# Substitutions in a minibinder for a NIPSNAP domain-containing protein

The target is a bacterial NIPSNAP domain-containing protein.

Target sequence: MLTCIIRYHIDPTKRAQFERYARTWGQAIPRCGADLIGYYAPHEGSSTLAYGIYNIPSLAEYEAYRTRLVADPLGRQNYDFAQSEKFILREDRTWLKLASAPHGGQT

Starting minibinder: EVSFASLYRASENQEGLSPETRSLWRQAKDFYLQTGNAEDFRRLVEMLQAGKDPAEIQREIDRLEAKHAATGHRFP

All structures and binding changes described here are computational predictions, not laboratory measurements.

1. The first design makes Tyr32→Glu and Leu33→Trp in the binder's second helix. Tyr32 rests on target Tyr62, while Leu33 lies against target Trp95 and hydrogen-bonds to it through the backbone. With these substitutions, recognition of the target is predicted to deteriorate, and no reliable complex emerges. Losing an aromatic contact or crowding Trp95 could be responsible. The start remains the parent sequence, the best design so far, on which the next is built.

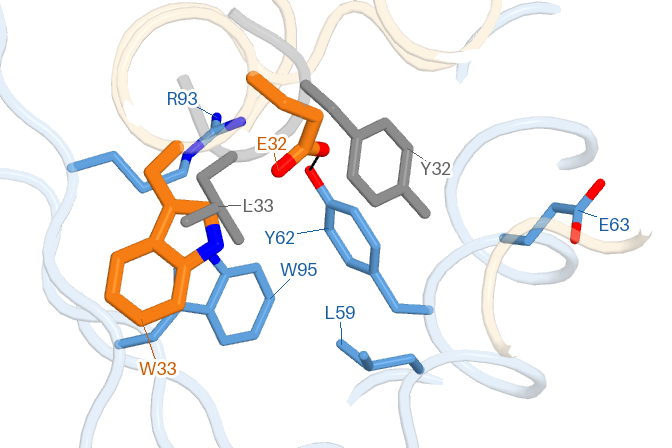
Leu33→Trp and Tyr32→Glu near target Tyr62 and Trp95, with old side chains gray, new ones orange and target residues blue. Here and below, any dashes link polar atoms that lie close in one sampled model; the description keeps to bonds found in a majority of the models.

2. Phe4→Arg replaces a first-helix ring touching target Glu63, and Leu33→Ile reshapes the side chain against target Trp95. This binder is predicted to underperform the parent sequence, and its placement is uncertain. Arginine might seem suited to a glutamate neighbor, but the ring's packing or leucine's exact shape may matter more.

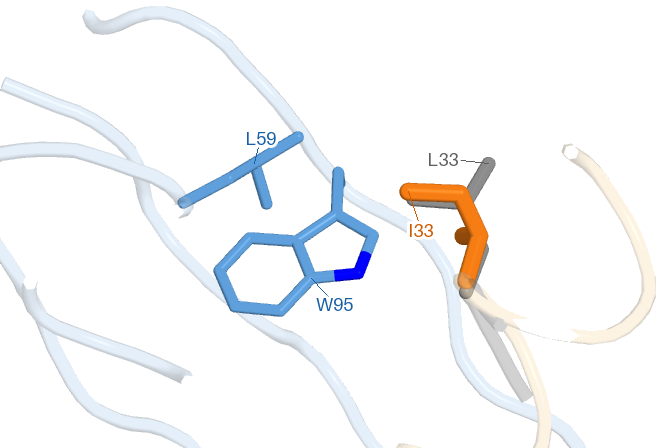
Leu33→Ile beside target Leu59 and Trp95.

3. Leu33→Glu is paired with Phe75→Gln in the binder's C-terminal loop. Leu33 meets target Trp95, and Phe75 nestles among target Trp25, Leu69, Val70, Arg76 and Tyr79. Evaluated computationally, the pair hurts binding and leaves no dependable pose. Both substitutions put flexible polar groups against largely nonpolar surfaces, which probably repay little of the cost of shedding water.

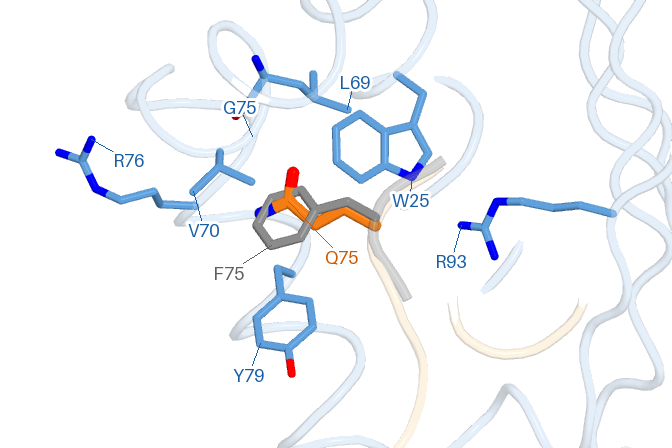
Phe75→Gln among target Trp25, Leu69, Val70, Arg76 and Tyr79.

4. Leu33→Phe and Gln34→Phe place adjacent rings on the second helix. Leu33 contacts target Trp95, while Gln34 lies along target Arg93 and hydrogen-bonds to its backbone. Predicted affinity is reduced, and the binder cannot be placed with confidence. Phenylalanine cannot make glutamine's side-chain hydrogen bond, and the rings may be too bulky for these target strand residues.

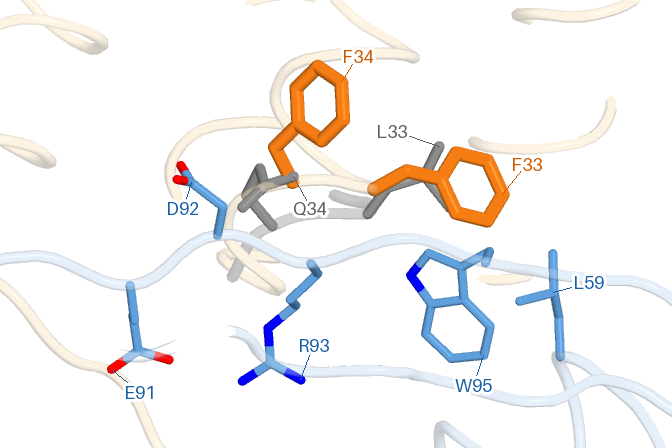
Leu33→Phe and Gln34→Phe near target Glu91, Arg93 and Trp95.

5. Ala70→Gly changes a fourth-helix residue with no stable target contact, and Thr71→His changes a loop residue whose backbone bonds to target Gln83. If both are applied, binding is expected to stay about flat, so the parent sequence is kept. His71 only grazes target Tyr79 and Gln83, but binder His73 gains a hydrogen bond to the Gln83 backbone, perhaps offsetting the lost one.

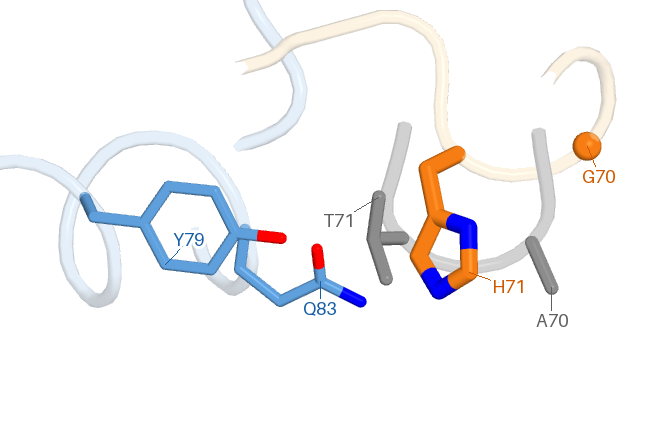
Thr71→His and Ala70→Gly near target Tyr79 and Gln83.

6. Phe75→Ile and Pro76→Asp alter the binder's last two residues. Both sit against target Trp25 and Leu69, and Pro76 also touches target Ile29 and makes backbone hydrogen bonds to target Tyr54 and Arg93. Computationally, this design binds unfavorably compared with the parent sequence and finds no convincing pose. Removing a flat ring and a rigid proline together plausibly loosens the tail in its pocket.

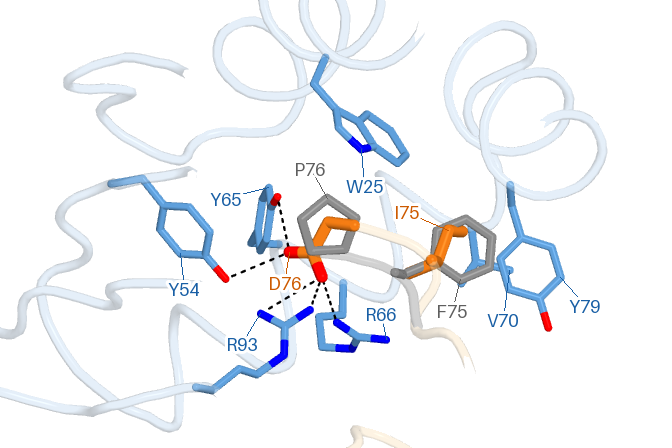
Pro76→Asp and Phe75→Ile among target Trp25, Tyr54, Val70, Tyr79 and Arg93.

7. Thr71→Glu changes the residue bonded to target Gln83, and Phe75→His changes the ring in the pocket by target Trp25. Should both be made, recognition is predicted to continue essentially unaltered, and the parent sequence stands. Glu71 keeps the backbone bond. His75 retains backbone bonds to target Arg66 and Arg93 and packing on target Val70 and Tyr79, though it loses the other packing. A flat ring of modest size may be enough here.

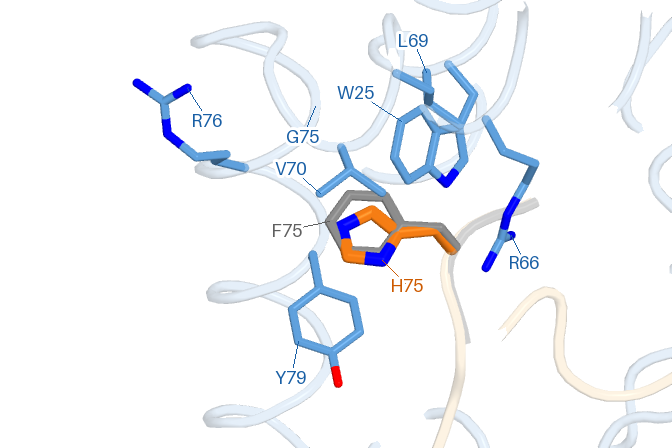
Phe75→His among target Trp25, Arg66, Val70 and Tyr79.

8. Leu33→Ala shortens the side chain on target Trp95, and Ala38→Ile enlarges a third-helix residue that just brushes target Glu63. The binder with these substitutions is predicted to fall short of the parent sequence, with no trustworthy complex. A gap beside Trp95 or crowding near Glu63 could each explain this.

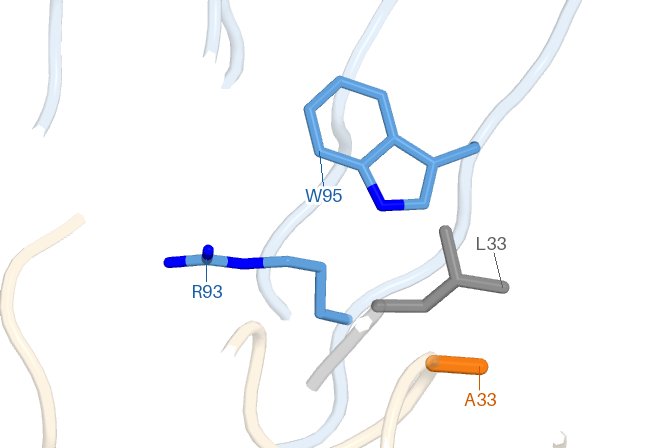
Leu33→Ala near target Arg93 and Trp95.

9. Gln34→Leu replaces the amide bonded to the backbone of target Arg93, and Phe75→Trp enlarges the ring between target Trp25 and Tyr79. In the computed evaluation the pair hurts binding, and the pose is unresolved. Leucine cannot supply that hydrogen bond, and tryptophan may overfill a pocket that accepts phenylalanine or histidine.

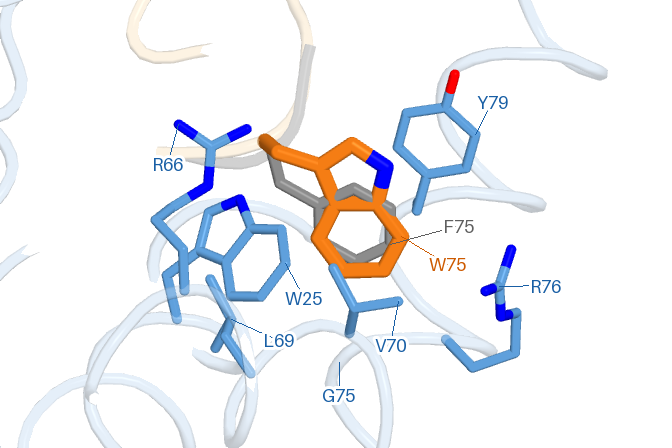
Phe75→Trp among target Trp25, Leu69, Val70 and Tyr79.

10. Phe4→Arg returns with Leu33→Val, again altering the contacts with target Glu63 and Trp95. Modelled affinity is reduced, and no reliable arrangement is found. Valine, like isoleucine, branches close to the backbone and suits a helix less well than leucine. Arg4 accompanies both, however, so its effect cannot be separated from theirs.

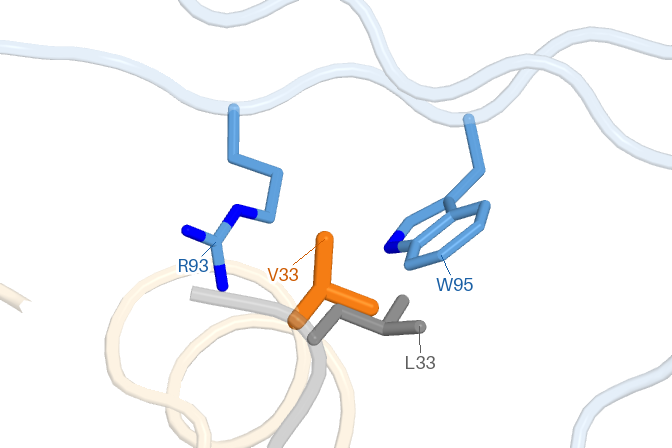
Leu33→Val near target Arg93 and Trp95.

11. Ala38→Ser adds a hydroxyl near target Glu63. His73→Asn replaces a loop ring that touches target Tyr79, Ala82, Gln83 and Ile88 and bonds to the Tyr79 backbone. If both are applied, binding is predicted to go up, and this design becomes the parent sequence. Binder Ser38 and Tyr32 now hydrogen-bond to Glu63. Asn73 gives up Ile88 but keeps the Tyr79 bond and adds bonds to Gln83. Small polar groups appear to suit these sites, though either substitution could account for the gain.

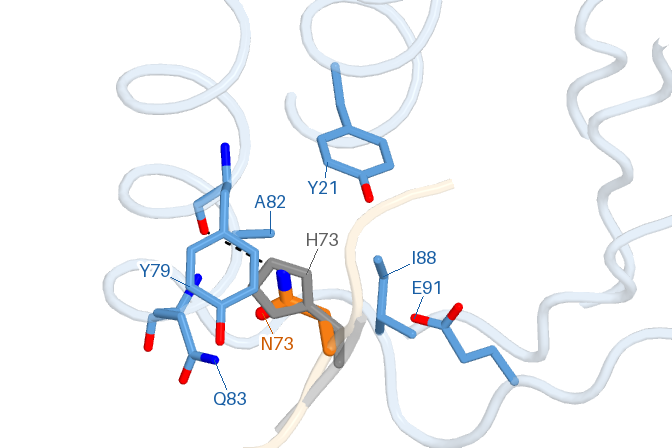
His73→Asn beside target Tyr79, Ala82, Gln83 and Ile88.

12. Leu33→Arg and Gln34→Leu come next. Leu33 now touches target Leu59 as well as Trp95, and Gln34 still bonds to the backbone of target Arg93. Computationally, the design compares unfavorably with the parent sequence and has no settled pose. Putting a charge on a nonpolar patch while removing a hydrogen-bonding group next door probably mismatches both sites.

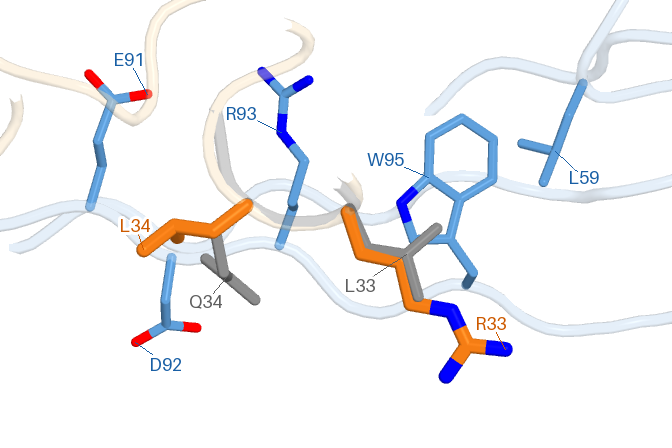
Leu33→Arg and Gln34→Leu, superimposed on the earlier design's pose, near target Leu59, Arg93 and Trp95.

13. Asn73→Met replaces the amide bonded to target Tyr79 and Gln83, and Pro76→Asp replaces the ring against target Trp25, Ile29 and Leu69. Should both be made, recognition is expected to deteriorate. Asp76 keeps that packing and forms salt bridges with target Arg66 and Arg93 and hydrogen bonds with target Tyr54 and Tyr65. Met73, however, touches only target Glu91, and binder Thr71 and Arg74 lose backbone bonds. The loop's lost anchoring, or the cost of burying a charge, may outweigh the new contacts.

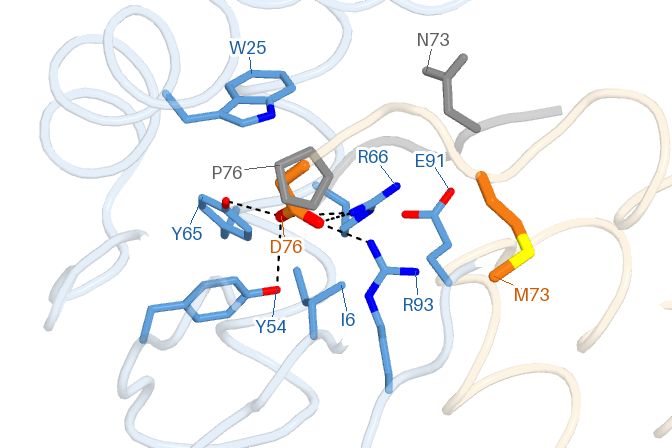
Pro76→Asp and Asn73→Met among target Trp25, Tyr54, Tyr65, Arg66, Glu91 and Arg93.

14. Val45→Ala trims a third-helix residue with no lasting target contact, and Gly72→Pro changes a loop residue that skims target Gln83. This binder is predicted to outbind the parent sequence by a wide margin and takes its place. The backbone bond to Gln83 passes from binder Thr71 to Pro72. Binder Asn73 loses some contacts, while binder Arg74 gains target Tyr21, Tyr79 and Ala82. Proline may hold the loop in a shape ready to bind, although Ala45, still away from the target, could contribute indirectly.

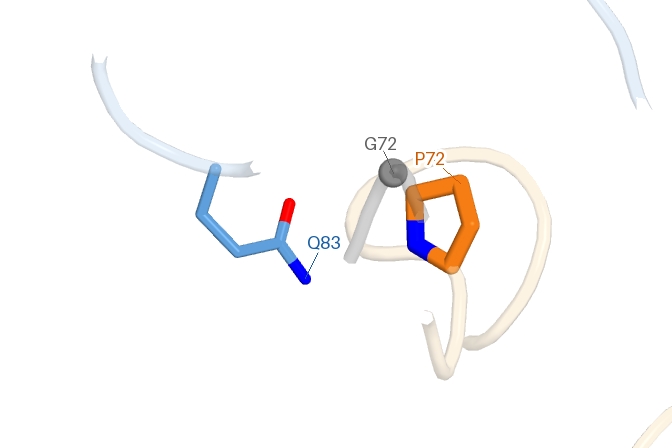
Gly72→Pro beside target Gln83.

15. Phe4→Arg removes the ring on target Glu63, and Pro76→Phe enlarges the terminal residue lodged against target Trp25, Ile29 and Leu69. On computational evaluation, the pair hurts binding severely and yields no credible complex. The pocket may need proline's compact shape as well as its nonpolar surface, but Arg4 is again a possible cause.

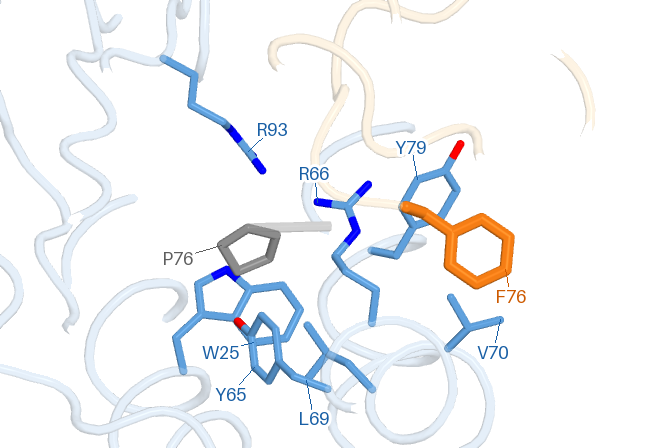
Pro76→Phe, superimposed on the earlier design's pose, near target Trp25, Tyr65, Arg66 and Leu69.

16. Tyr32→Met replaces a ring that contacts target Tyr62 and hydrogen-bonds to target Glu63. Thr71→Glu changes a residue now only lightly touching target Tyr79 and Gln83. Predicted affinity is reduced. Met32 keeps only Tyr62, and Glu71 stays peripheral. Binder Gly36 gains backbone bonds to target Tyr62 and Arg66, but binder Leu33 loses target Leu59 and binder Gln34 loses target Arg93. These mixed shifts do not identify a cause.

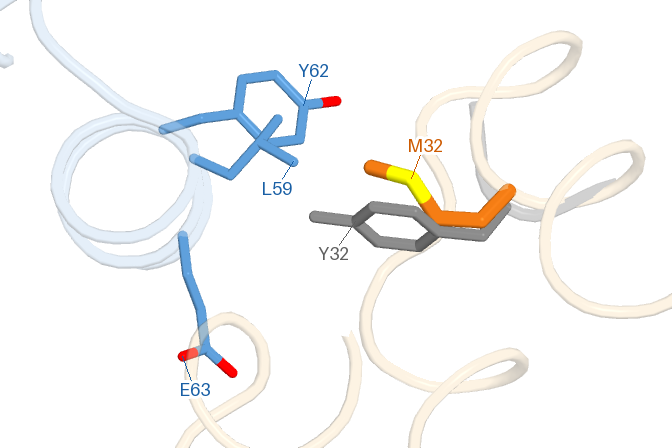
Tyr32→Met near target Leu59, Tyr62 and Glu63.

17. Tyr32→Met, at the contact with target Tyr62 and Glu63, is now paired with Arg74→Asn. Arg74 lies along target Tyr79, Ala82 and Ile88 and forms a salt bridge with target Glu91. If both are applied, binding is predicted to rise, giving a new parent sequence. Met32 again rests on Tyr62, and Asn74 bonds to Glu91 through both side chain and backbone. Binder Gln34 switches to the Glu91 backbone, and binder Thr35 bonds to target Arg93. Since design 16 shares Met32, the difference points to Asn74, to keeping Thr71, or to both. A short amide may seat the loop better against this target strand.

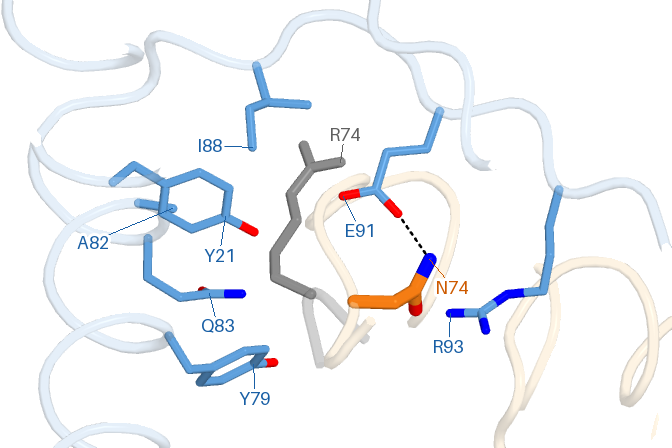
Arg74→Asn near target Tyr79, Ala82, Ile88 and Glu91.

18. His68→Ala changes a fourth-helix residue without persistent target contact, and Thr71→Glu changes one that now rests on target Gln83. Computationally, this design binds less favorably than the parent sequence. Neither new residue holds the target, and despite some new packing elsewhere, binder Asn73 stops packing on Gln83 and binder Gln34 loses its bond to target Glu91. Glutamate, tolerated in design 7, may suit the remodelled loop less well, though Ala68 cannot be excluded.

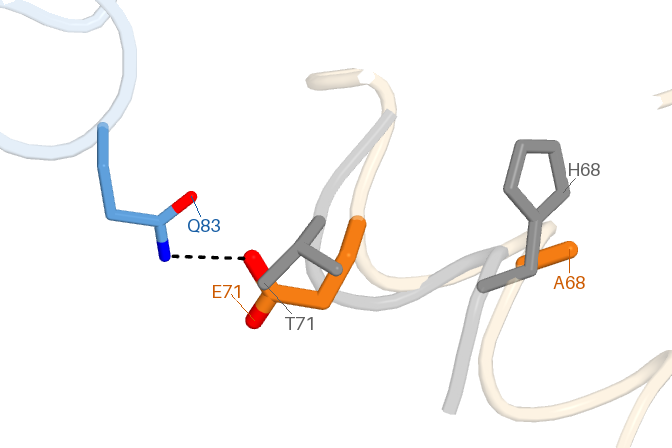
Thr71→Glu and His68→Ala near target Gln83.

19. Arg26→Glu and Phe31→Tyr change second-helix residues that make no regular contact with the target. Should both be made, recognition is predicted to deteriorate. The new side chains also stay clear, yet binder Gln34 loses its bond to target Glu91, and binder Thr71 and Asn73 lose contacts with target Gln83. An indirect effect on the binder's fold is possible, but the contacts do not establish one.

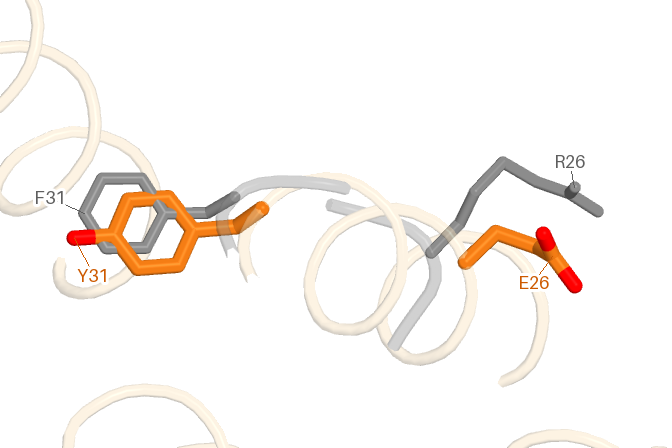
Arg26→Glu and Phe31→Tyr, with no target residue close enough to show.

The best design overall is design 17, which carries Tyr32→Met, Ala38→Ser, Val45→Ala, Gly72→Pro, His73→Asn and Arg74→Asn. It is predicted to bind far better than the start, with a confidently modelled interface.

Final sequence: EVSFASLYRASENQEGLSPETRSLWRQAKDFMLQTGNSEDFRRLAEMLQAGKDPAEIQREIDRLEAKHAATPNNFP

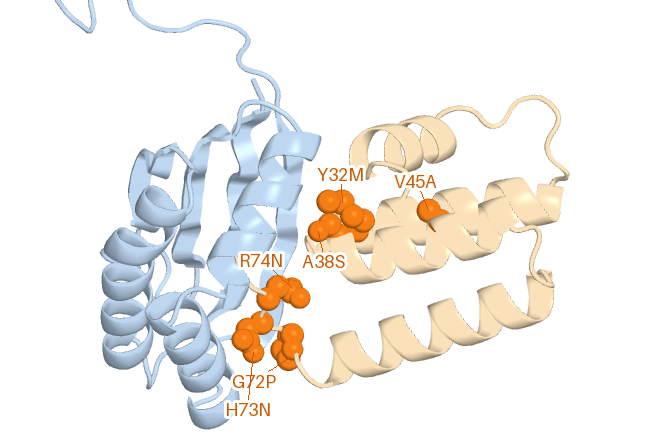
The final complex, with the target pale blue, the binder pale orange and side chains that differ from the start as orange spheres.

The predictions favor a binder that fills the pocket around target Trp25, Ile29, Leu69, Val70 and Tyr79 with a modest flat ring at position 75 and proline at 76. Ahead of these, they favor the binder loop Thr71, Pro72, Asn73 and Asn74, with proline likely lending rigidity and the short amides hydrogen-bonding to target Gln83 and Glu91.

On the binder's helices, they favor leucine at 33 against target Trp95, glutamine at 34 to bond with the target's strand backbone, and methionine or tyrosine at 32 on target Tyr62. Binder Phe4 and Tyr8 cover target Leu59, and a small serine suits binder position 38. Binder Glu39 and Arg42 form salt bridges with target Arg66 and Glu63, respectively, though neither is varied here.

The predictions disfavor replacing binder Leu33 or Pro76, arginine at 4, nonpolar side chains at 34, and tryptophan or nonaromatic residues at 75. Because every design changes two residues, these cautions describe recurring patterns and do not prove individual effects.